The target was a bacterial restriction system protein, an Mrr-like N-terminal domain-containing protein.

Target sequence: MVTKESLKQWIIECLQERNGSARPREVSKYVWDNYEADLKNSGDMLYTWQYDIRWAAQQLRDEGTLRPVNRRKDLPWELA

Starting antibody Fv, numbered sequentially along each chain: VH: EVQLLESGGDLIQPGGSLRLSCAASGVTLSKYYMSWVRQAPGKGLEWVSIIRDDGQINYADSVKGRFTISRDNSKNTLYLQMHSLRAEDTAVYYCARLTKRLVFDVWGKGTTVTVSS VL: DIVMTQSPSFLSASVGDRVTITCRASQGIYYNLAWYQQKPGKAPKLLIQAASKLQSGVPSRFSGSGSGTEFTLTISSLQPEDFATYYCQQTLILPLTFGQGTKVEIK

The two are predicted to dock like this:
Amino acid sequence: MVTKESLKQWIIECLQERNGSARPREVSKYVWDNYEADLKNSGDMLYTWQYDIRWAAQQLRDEGTLRPVNRRKDLPWELA
Amino acid sequence: EVQLLESGGDLIQPGGSLRLSCAASGVTLSKYYMSWVRQAPGKGLEWVSIIRDDGQINYADSVKGRFTISRDNSKNTLYLQMHSLRAEDTAVYYCARLTKRLVFDVWGKGTTVTVSS
Amino acid sequence: DIVMTQSPSFLSASVGDRVTITCRASQGIYYNLAWYQQKPGKAPKLLIQAASKLQSGVPSRFSGSGSGTEFTLTISSLQPEDFATYYCQQTLILPLTFGQGTKVEIK
């Protein structure tokens, strides 16, 4: 079952694989390449997961797990 | 089989300098995250420093500015150069390999540093 | 910094007992936790990564569970060779931090 905790963990995994930093598109590719089957079995999340993953990234920033981002939308997500 | 072997631990006075070495076999160090972890007598484990496969380096606050991690790829050897040593640096120093998930999956046997008057 | 707190600090048990060691993180670390075993005079040995994934060669009597801030290491039937100190470590972010250790004594 894909949950919000799953998305957060997958973001963390992607960033770890990339030495602590990845662009949002790179995170999306990582999640699809590695968890496509899980997403296809998640019902509505198959259609919303890219929005949900941005929300998950914001939760990780609020919790201090990711570094804050500036106003530029294309900047990498970074582990703190 | 991957093996890590530390050397260079010694008895030294406060303010002294020492360089630890970690010779690796069965692995190419430059392809992995490598780290130093220390353990004071009767105490727990404390992370000291990391060097990543892309050359990025980080230190624990307690050693920042005094210790320098490096590696020599031609000798497949990791180093920890220590300056301005203090009594609280007394510990067994382990060389360890980190995975990208920041897990210590291979450890050396350790080398002992004693800082005492 | 993420503070890792283990309990108990010391544990005495008989061969065959089920032993549970708890590790608590000061903030959520999801599944990013490893467990190590250290015998006297030896380097630590990795037992479990990702909270529950057993390393190759580690006996199946060892298991890990938990997520978020609460984690457990369980030894289902304690053996004499399990006398050691056990450490948890968060694997999420720098600085890497360990619990203070749990010393397990047999008998």
């Amino acid at each position: 079952m894909v949950t919000k905790e799953s998305l957060k963990q997958w973001i963390i995994e992607c960033l770890q694989e990339r030495n602590g930093s990845a662009r949002p598109r790179e995170v999306s590719k990582y999640v699809w390449d590695n968890y496509e089957a899980d997403l296809k079995n998640s019902g509505d999340m198959l259609y919303t997961w890219q929005y949900d993953i941005r929300w998950a990234a914001q939760q990780l920033r609020d919790e201090g797990t990711l570094r804050p981002v500036n106003r530029r939308k294309d900047l990498p997500w970074e582990l703190a | 089989e991957v093996q890590l072997l530390e050397s260079g631990g010694d008895l030294i006075q406060p303010g002294g300098s020492l360089r630890l070495s970690c010779a690796a076999s069965g692995v190419t160090l430059s392809k992995y995250y490598m780290s130093w972890v220390r353990q004071a007598p009767g105490k727990g484990l404390e992370w000291v420093s990391i060097i990543r496969d892309d050359g990025q380096i980080n230190y624990a606050d307690s050693v920042k500015g005094r210790f320098t991690i490096s590696r020599d790829n031609s000798k497949n050897t990791l180093y920890l150069q220590m300056h301005s040593l203090r009594a609280e640096d007394t510990a067994v120093y382990y060389c360890a390999r980190l995975t990208k998930r920041l897990v210590f999956d291979v450890w050396g046997k350790g080398t002992t540093v004693t800082v005492s008057s | 910094d993420i503070v890792m707190t283990q309990s108990p600090s010391f544990l005495s048990a008989s061969v065959g007992d089920r032993v549970t060691i708890t590790c608590r993180a000061s903030q959520g670390i999801y599944y990013n936790l490893a467990w190590y075993q250290q015998k006297p005079g030896k380097a630590p040995k990795l037992l479990i990564q990702a909270a529950s994934k057993l390393q190759s060669g580690v006996p199946s009597r060892f298991s890990g569970s938990g997520s978020g801030t609460e984690f457990t290491l369980t030894i289902s039937s304690l053996q004499p060779e399990d006398f050691a100190t056990y450490y948890c470590q968060q694997t999420l972010i720098l600085p890497l931090t360990f619990g203070q250790g749990t010393k397990v004594e047999i008998k």

Every structure and binding outcome here was predicted by a model, not measured.

## Trial 1: Paired tyrosines

We began with light Y30D and Y31N, in CDR-L1. Light Y30 rested against target E5, K8, I12 and L60 and hydrogen-bonded to E63, all in helices. Light Y31 lay against target Q9, bonding to it through the backbone.

I'd call this pair a big loser for predicted binding. No reliable pose emerged, perhaps because small polar side chains couldn't replace the rings' broad surfaces.

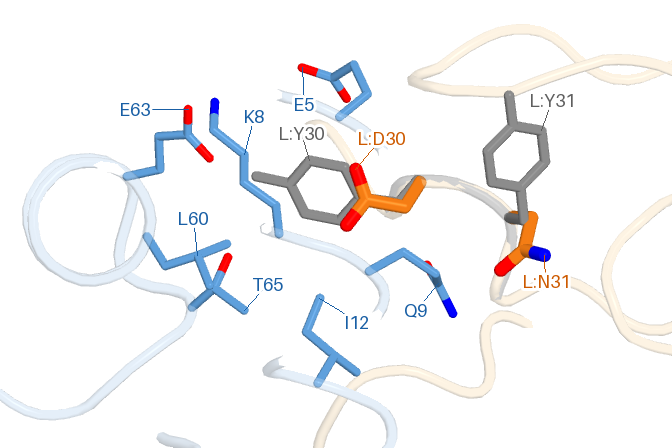
Light Y30D and Y31N on the earlier pose, old side chains gray and new ones orange, with target residues including Q9, I12 and E63 blue. Throughout, dashed lines are the polar contacts of just the one model drawn; the text counts only contacts that most of the models share.

## Trial 2: Arginine and leucine

Heavy R52I replaced a CDR-H2 arginine bonded to target N19's backbone. Light L92A shortened a CDR-L3 leucine touching target I12 and T65.

In this model, the swaps appeared to leave the binder far worse at binding. Its placement became uncertain, and either the missing charge or reduced nonpolar contact could have mattered.

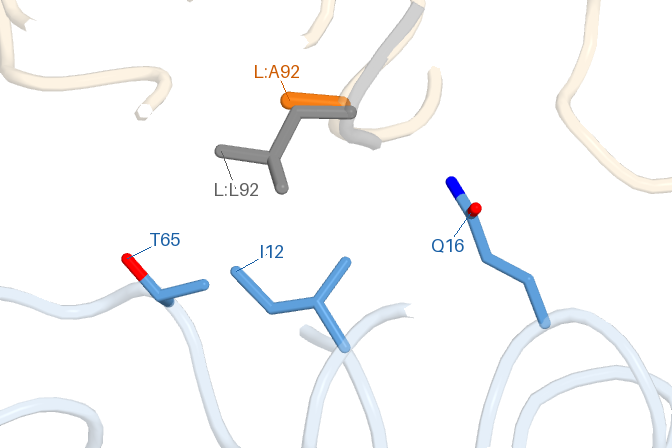
Light L92A on the earlier pose, near target I12, Q16 and T65.

## Trial 3: Opposite charges

Light Y30D and Y31R put charges where the tyrosines had covered target I12, L60 and Q9.

Should the binder carry both, the prediction went, its affinity would fall sharply. There was no trustworthy pose, but I suspected aspartate suited that nonpolar patch poorly.

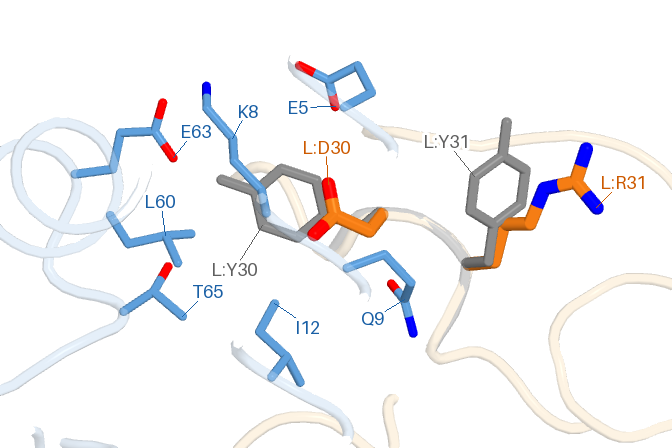
Light Y30D and Y31R on the earlier pose, near target Q9, I12 and L60.

## Trial 4: Glycine and histidine

Heavy D53G removed a side chain hydrogen-bonded to target N19, while light L92H changed the leucine against target I12 and T65.

I'd call these swaps a loser for modelled binding. The pose was doubtful. Glycine may have loosened CDR-H2, or histidine may have fitted less snugly than leucine.

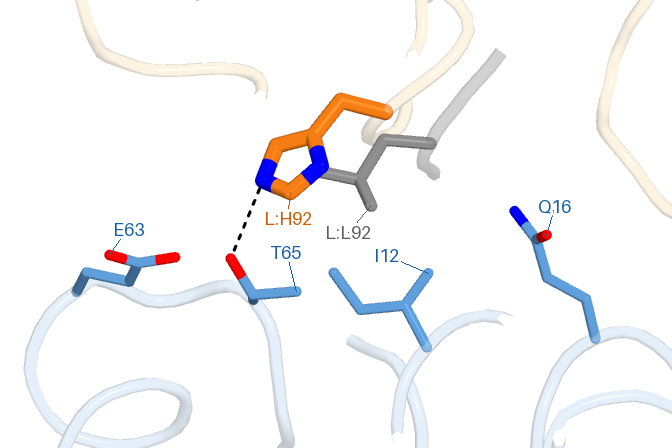
Light L92H near target I12, Q16, E63 and T65.

## Trial 5: Serine and glutamine

Heavy D54S changed another hydrogen-bond partner of target N19. Heavy L102Q, in CDR-H3, replaced a leucine that grazed target Q16.

In this model, the binder appeared no better or worse. Both new residues merely brushed those partners, and heavy R52 and D53 also lost their bonds to target N19, while light Y30 gained one to target T65. Perhaps the lost bonds were dispensable, or the gain offset them. The starting design remained the current lead.

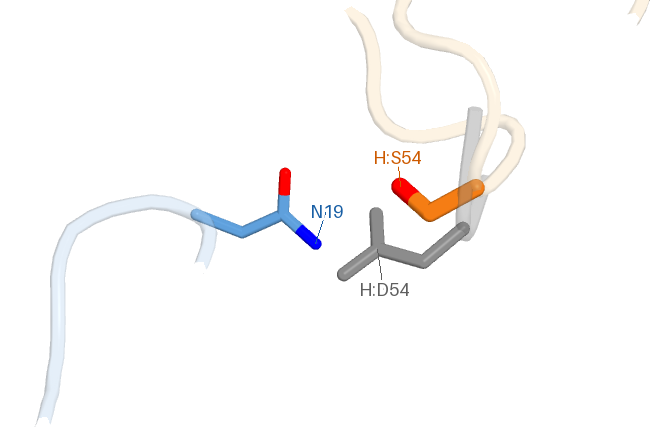
Heavy D54S beside target N19.

## Trial 6: Glutamate and phenylalanine

Heavy Q56E added charge at the fringe of target N19. Light Y30F kept the ring but removed the hydroxyl that could bond to target E63.

With these swaps, predicted affinity fell. Light F30 still covered target K8, I12 and L60 but lost E5 and E63, and light Y31 lost its bond to target Q9. That suggested the hydroxyl mattered, though the heavy swap could have contributed.

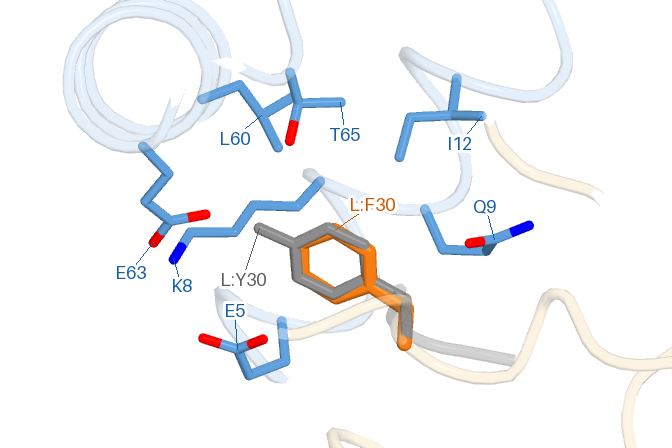
Light Y30F near target K8, I12, L60 and E63.

## Trial 7: Two isoleucines

Heavy R52I again removed the arginine bonded to target N19, now alongside light L94I, where leucine skimmed target A80.

I'd call this combination a major loser for predicted binding. The model couldn't place it reliably. I suspected the arginine's loss, the more drastic chemical change.

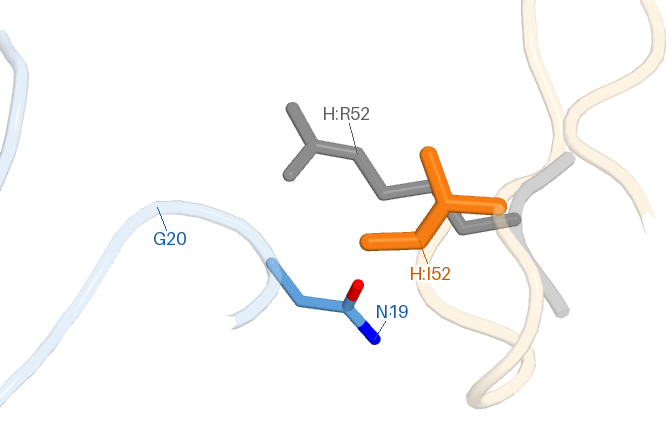
Heavy R52I on the earlier pose, near target N19 and G20.

## Trial 8: Heavy-chain charge

Heavy R52G removed that same partner of target N19, and heavy L102E made the residue grazing target Q16 acidic.

The modelled binder appeared far worse at binding, with no dependable pose. Both swaps made it more negative, plausibly unwelcome near target E13 and E17.

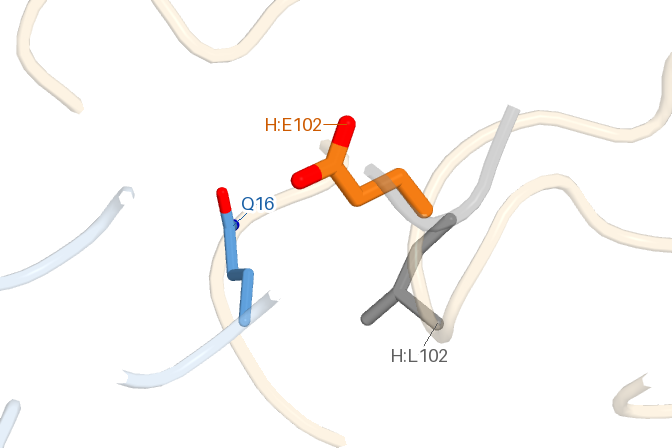
Heavy L102E beside target Q16.

## Trial 9: Glutamate and tryptophan

Light Y31E replaced the ring against target Q9, and light L92W enlarged the residue against target I12 and T65.

Should the binder carry these, its affinity was expected to plunge. Without a credible pose, I could only guess that tryptophan crowded the leucine's space.

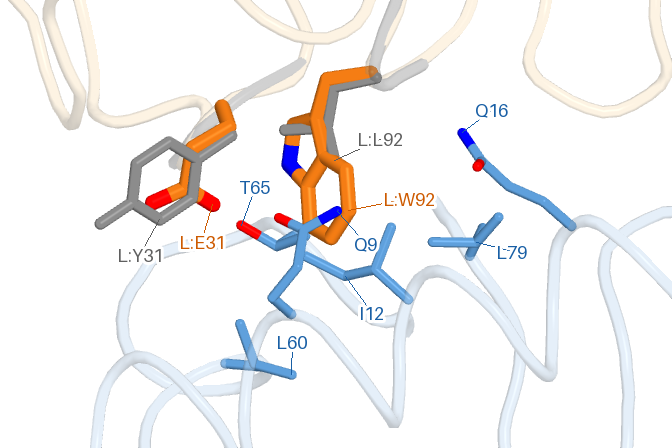
Light L92W and Y31E on the earlier pose, near target Q9, I12 and T65.

## Trial 10: Arginine and valine

Light Y30R replaced the tyrosine spanning target K8, I12 and L60. Light I93V trimmed a residue only faintly touching target T65, L79 and A80.

I'd call the pair a severe loser for computed binding. Its contacts were unresolved, but a flexible, positive arginine seemed a poor substitute for a ring beside target K8.

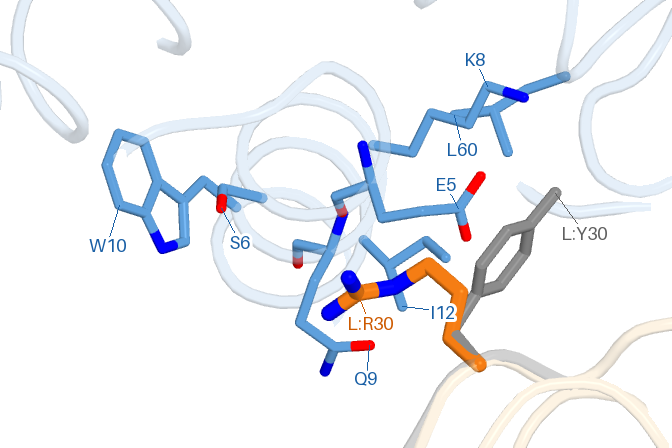
Light Y30R on the earlier pose, near target K8, I12 and L60.

## Trial 11: Leucine and glutamate

Light Y31L changed the tyrosine on target Q9, while light L92E charged the position touching target I12 and T65.

In this model, binding appeared much worse. No clear pose formed, possibly because burying a carboxylate against isoleucine is costly.

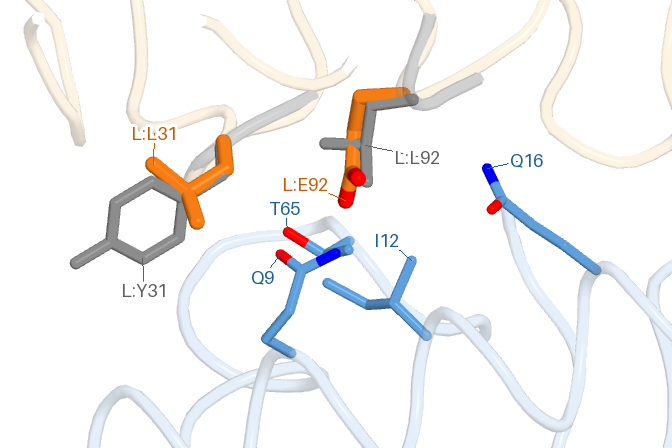
Light L92E and Y31L on the earlier pose, near target Q9, I12 and T65.

## Trial 12: Arginine and glycine

Light Y31R and L92G revisited those neighbours of target Q9, I12 and T65.

With both aboard, predicted affinity dropped steeply. The pose was again uncertain. Glycine left no side chain to cover target I12, though arginine might have hurt too.

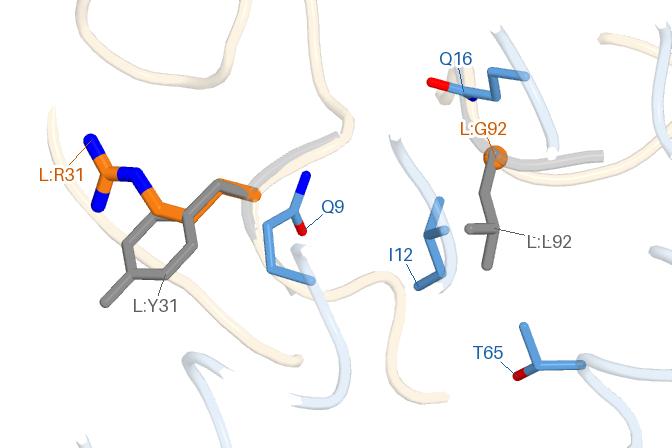
Light L92G and Y31R on the earlier pose, near target Q9, I12 and T65.

## Trial 13: Lysine and valine

Heavy R52K kept the positive charge where arginine bonded to target N19. Light T91V removed the hydroxyl from a CDR-L3 residue whose backbone bonded to target Q16.

I'd call this pair a winner for predicted binding, and it became the current lead. Heavy K52 made no lasting contact, and light V91 kept the backbone bond. Light Y30 gained packing and a hydrogen bond with target T65, while some packing elsewhere slipped, including light L92 against T65. The contacts gave no clear explanation, though the loops may have settled differently.

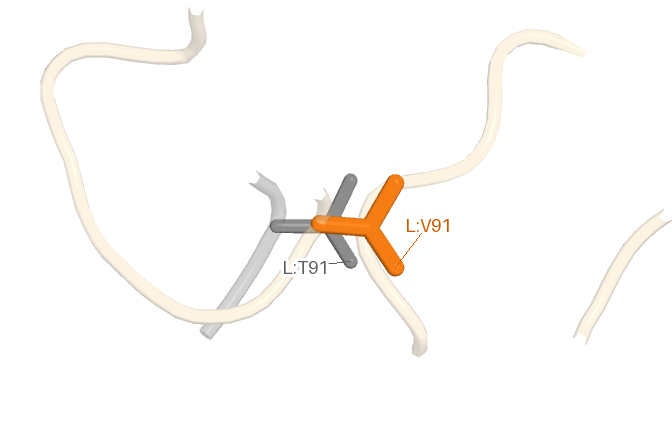
Light T91V, with no target residue close enough to draw.

## Trial 14: Histidine and glutamate

Heavy Q56H changed a residue now without a consistent target contact. Light Y31E replaced a tyrosine lying against target E5 and Q9.

In this model, the swaps appeared to leave the binder better at binding, and both joined the current lead. Light E31 kept the packing and backbone bond with target Q9, heavy H56 stayed unengaged, and heavy R101 regained packing against target E17. So this ring seemed dispensable, which cast more suspicion on tryptophan in trial 9.

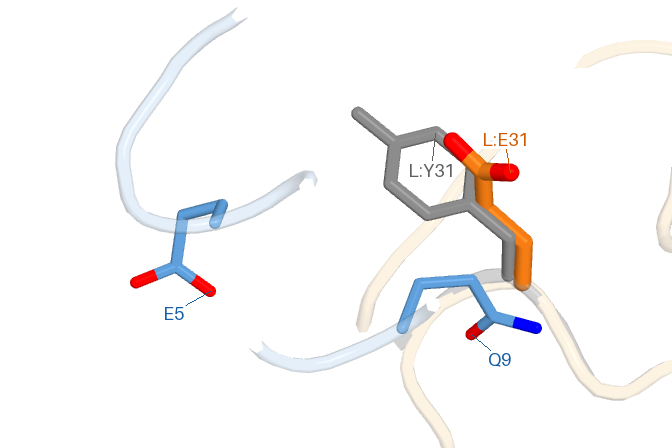
Light Y31E near target E5 and Q9.

## Trial 15: Proline and arginine

Light Y30P replaced the tyrosine now bonded to target E63 and T65, and light E31R reversed the charge beside target Q9.

Should the binder carry these, its affinity was predicted to fall a long way. Light P30 touched only target I12 and T65, and light R31 scarcely reached Q9. The pose shifted, and heavy D53 and K100 lost their bonds to target N19. New bonds elsewhere apparently couldn't replace CDR-L1's former grip.

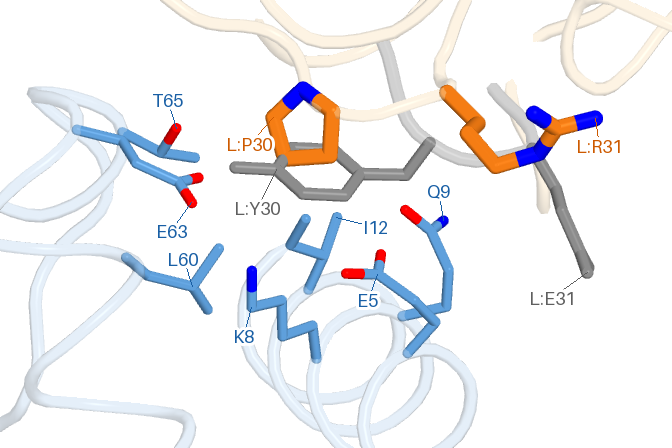
Light Y30P and E31R near target Q9, I12, E63 and T65.

## Trial 16: Along CDR-L3

Light I93R and L96N put polar side chains in place of nonpolar ones that had no stable target contact.

I'd call these a winner for modelled binding, and both were carried forward. Light R93 just brushed target G64 and T65, and light N96 remained unengaged. Light L92 gained a backbone bond to target Q16, while heavy D53 lost its bond to target N19. The benefit may have come indirectly, through loop shape.

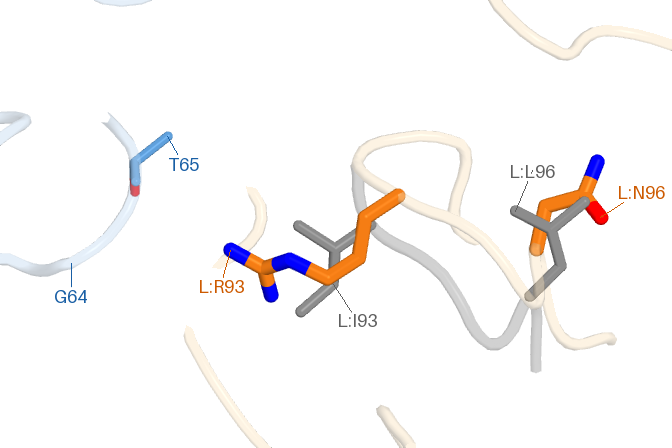
Light I93R and L96N with target G64 and T65.

## Trial 17: Arginine and tyrosine

Heavy Y33R replaced a CDR-H1 tyrosine bonded to target N19. Light L92Y enlarged the leucine engaging target I12 and Q16.

In this model, the binder appeared far worse at binding. Yet heavy R33 bonded to target N19 and the backbones of Q16 and E17. Light Y92 covered target I12 and bonded to T65, but light Y30 lost T65 and heavy K100 lost N19. Perhaps the new residues displaced better-placed partners.

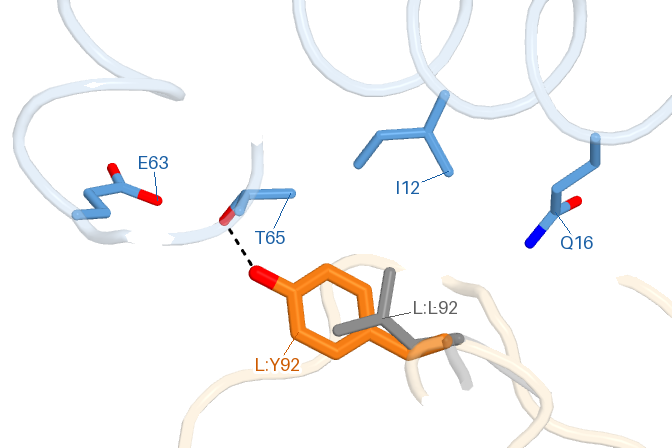
Light L92Y near target I12, Q16, E63 and T65.

## Trial 18: Branched side chains

Heavy L102I altered the residue skimming target Q16. Light Y30L replaced the tyrosine engaging target K8, I12, L60, E63 and T65.

With these swaps, computed affinity fell sharply. Heavy I102 still skimmed target Q16, but light L30 reached only K8 and Q9, and light L92 lost its backbone bond. Nonpolar character alone apparently couldn't stand in for tyrosine.

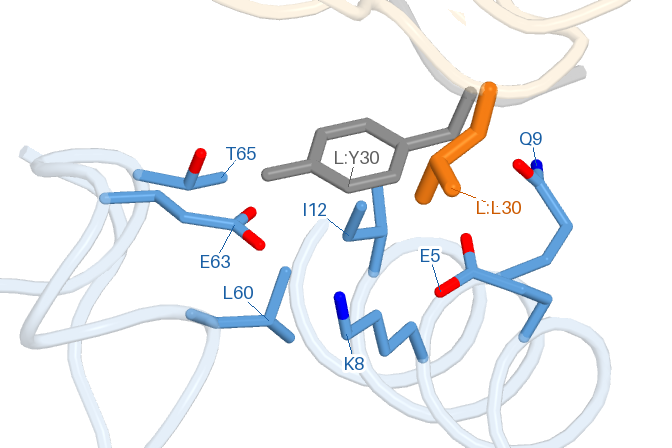
Light Y30L near target K8, Q9, I12 and L60.

## The resulting design

The best design came from trial 16 and was predicted to bind far better than the start, with a confidently modelled interface. It carried heavy R52K and Q56H, plus light Y31E, T91V, I93R and L96N.

Final sequence: VH: EVQLLESGGDLIQPGGSLRLSCAASGVTLSKYYMSWVRQAPGKGLEWVSIIKDDGHINYADSVKGRFTISRDNSKNTLYLQMHSLRAEDTAVYYCARLTKRLVFDVWGKGTTVTVSS VL: DIVMTQSPSFLSASVGDRVTITCRASQGIYENLAWYQQKPGKAPKLLIQAASKLQSGVPSRFSGSGSGTEFTLTISSLQPEDFATYYCQQVLRLPNTFGQGTKVEIK

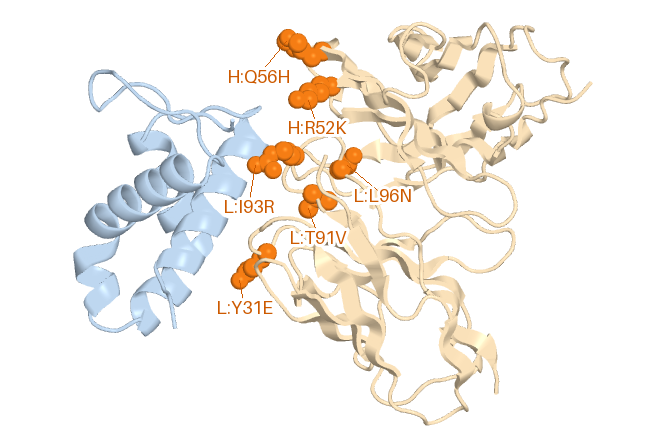
The final complex, target pale blue and binder pale orange, with changed side chains as orange spheres.

So what did the predictions favor? Swaps always came in pairs, so these lessons are inferences. Above all, they favored light Y30, with its ring on target K8, I12 and L60 and hydrogen bonds to E63 and T65, and light L92, a medium-sized nonpolar side chain against target I12. Every variant replacing either fared worse.

Around that core, light E31 and N32 held target Q9, and the backbones of light V91 and L92 bonded to target Q16. Long, positive heavy K100 and R101 met the target's acidic E13 and E17 patch, while heavy Y33 and K100 bonded to target N19. Light N32 and heavy K100 and R101 were never varied.

The predictions favored keeping a positive charge at heavy 52, avoiding arginine at light 31, and adjusting the core's neighbours rather than trading its fit for extra hydrogen bonds.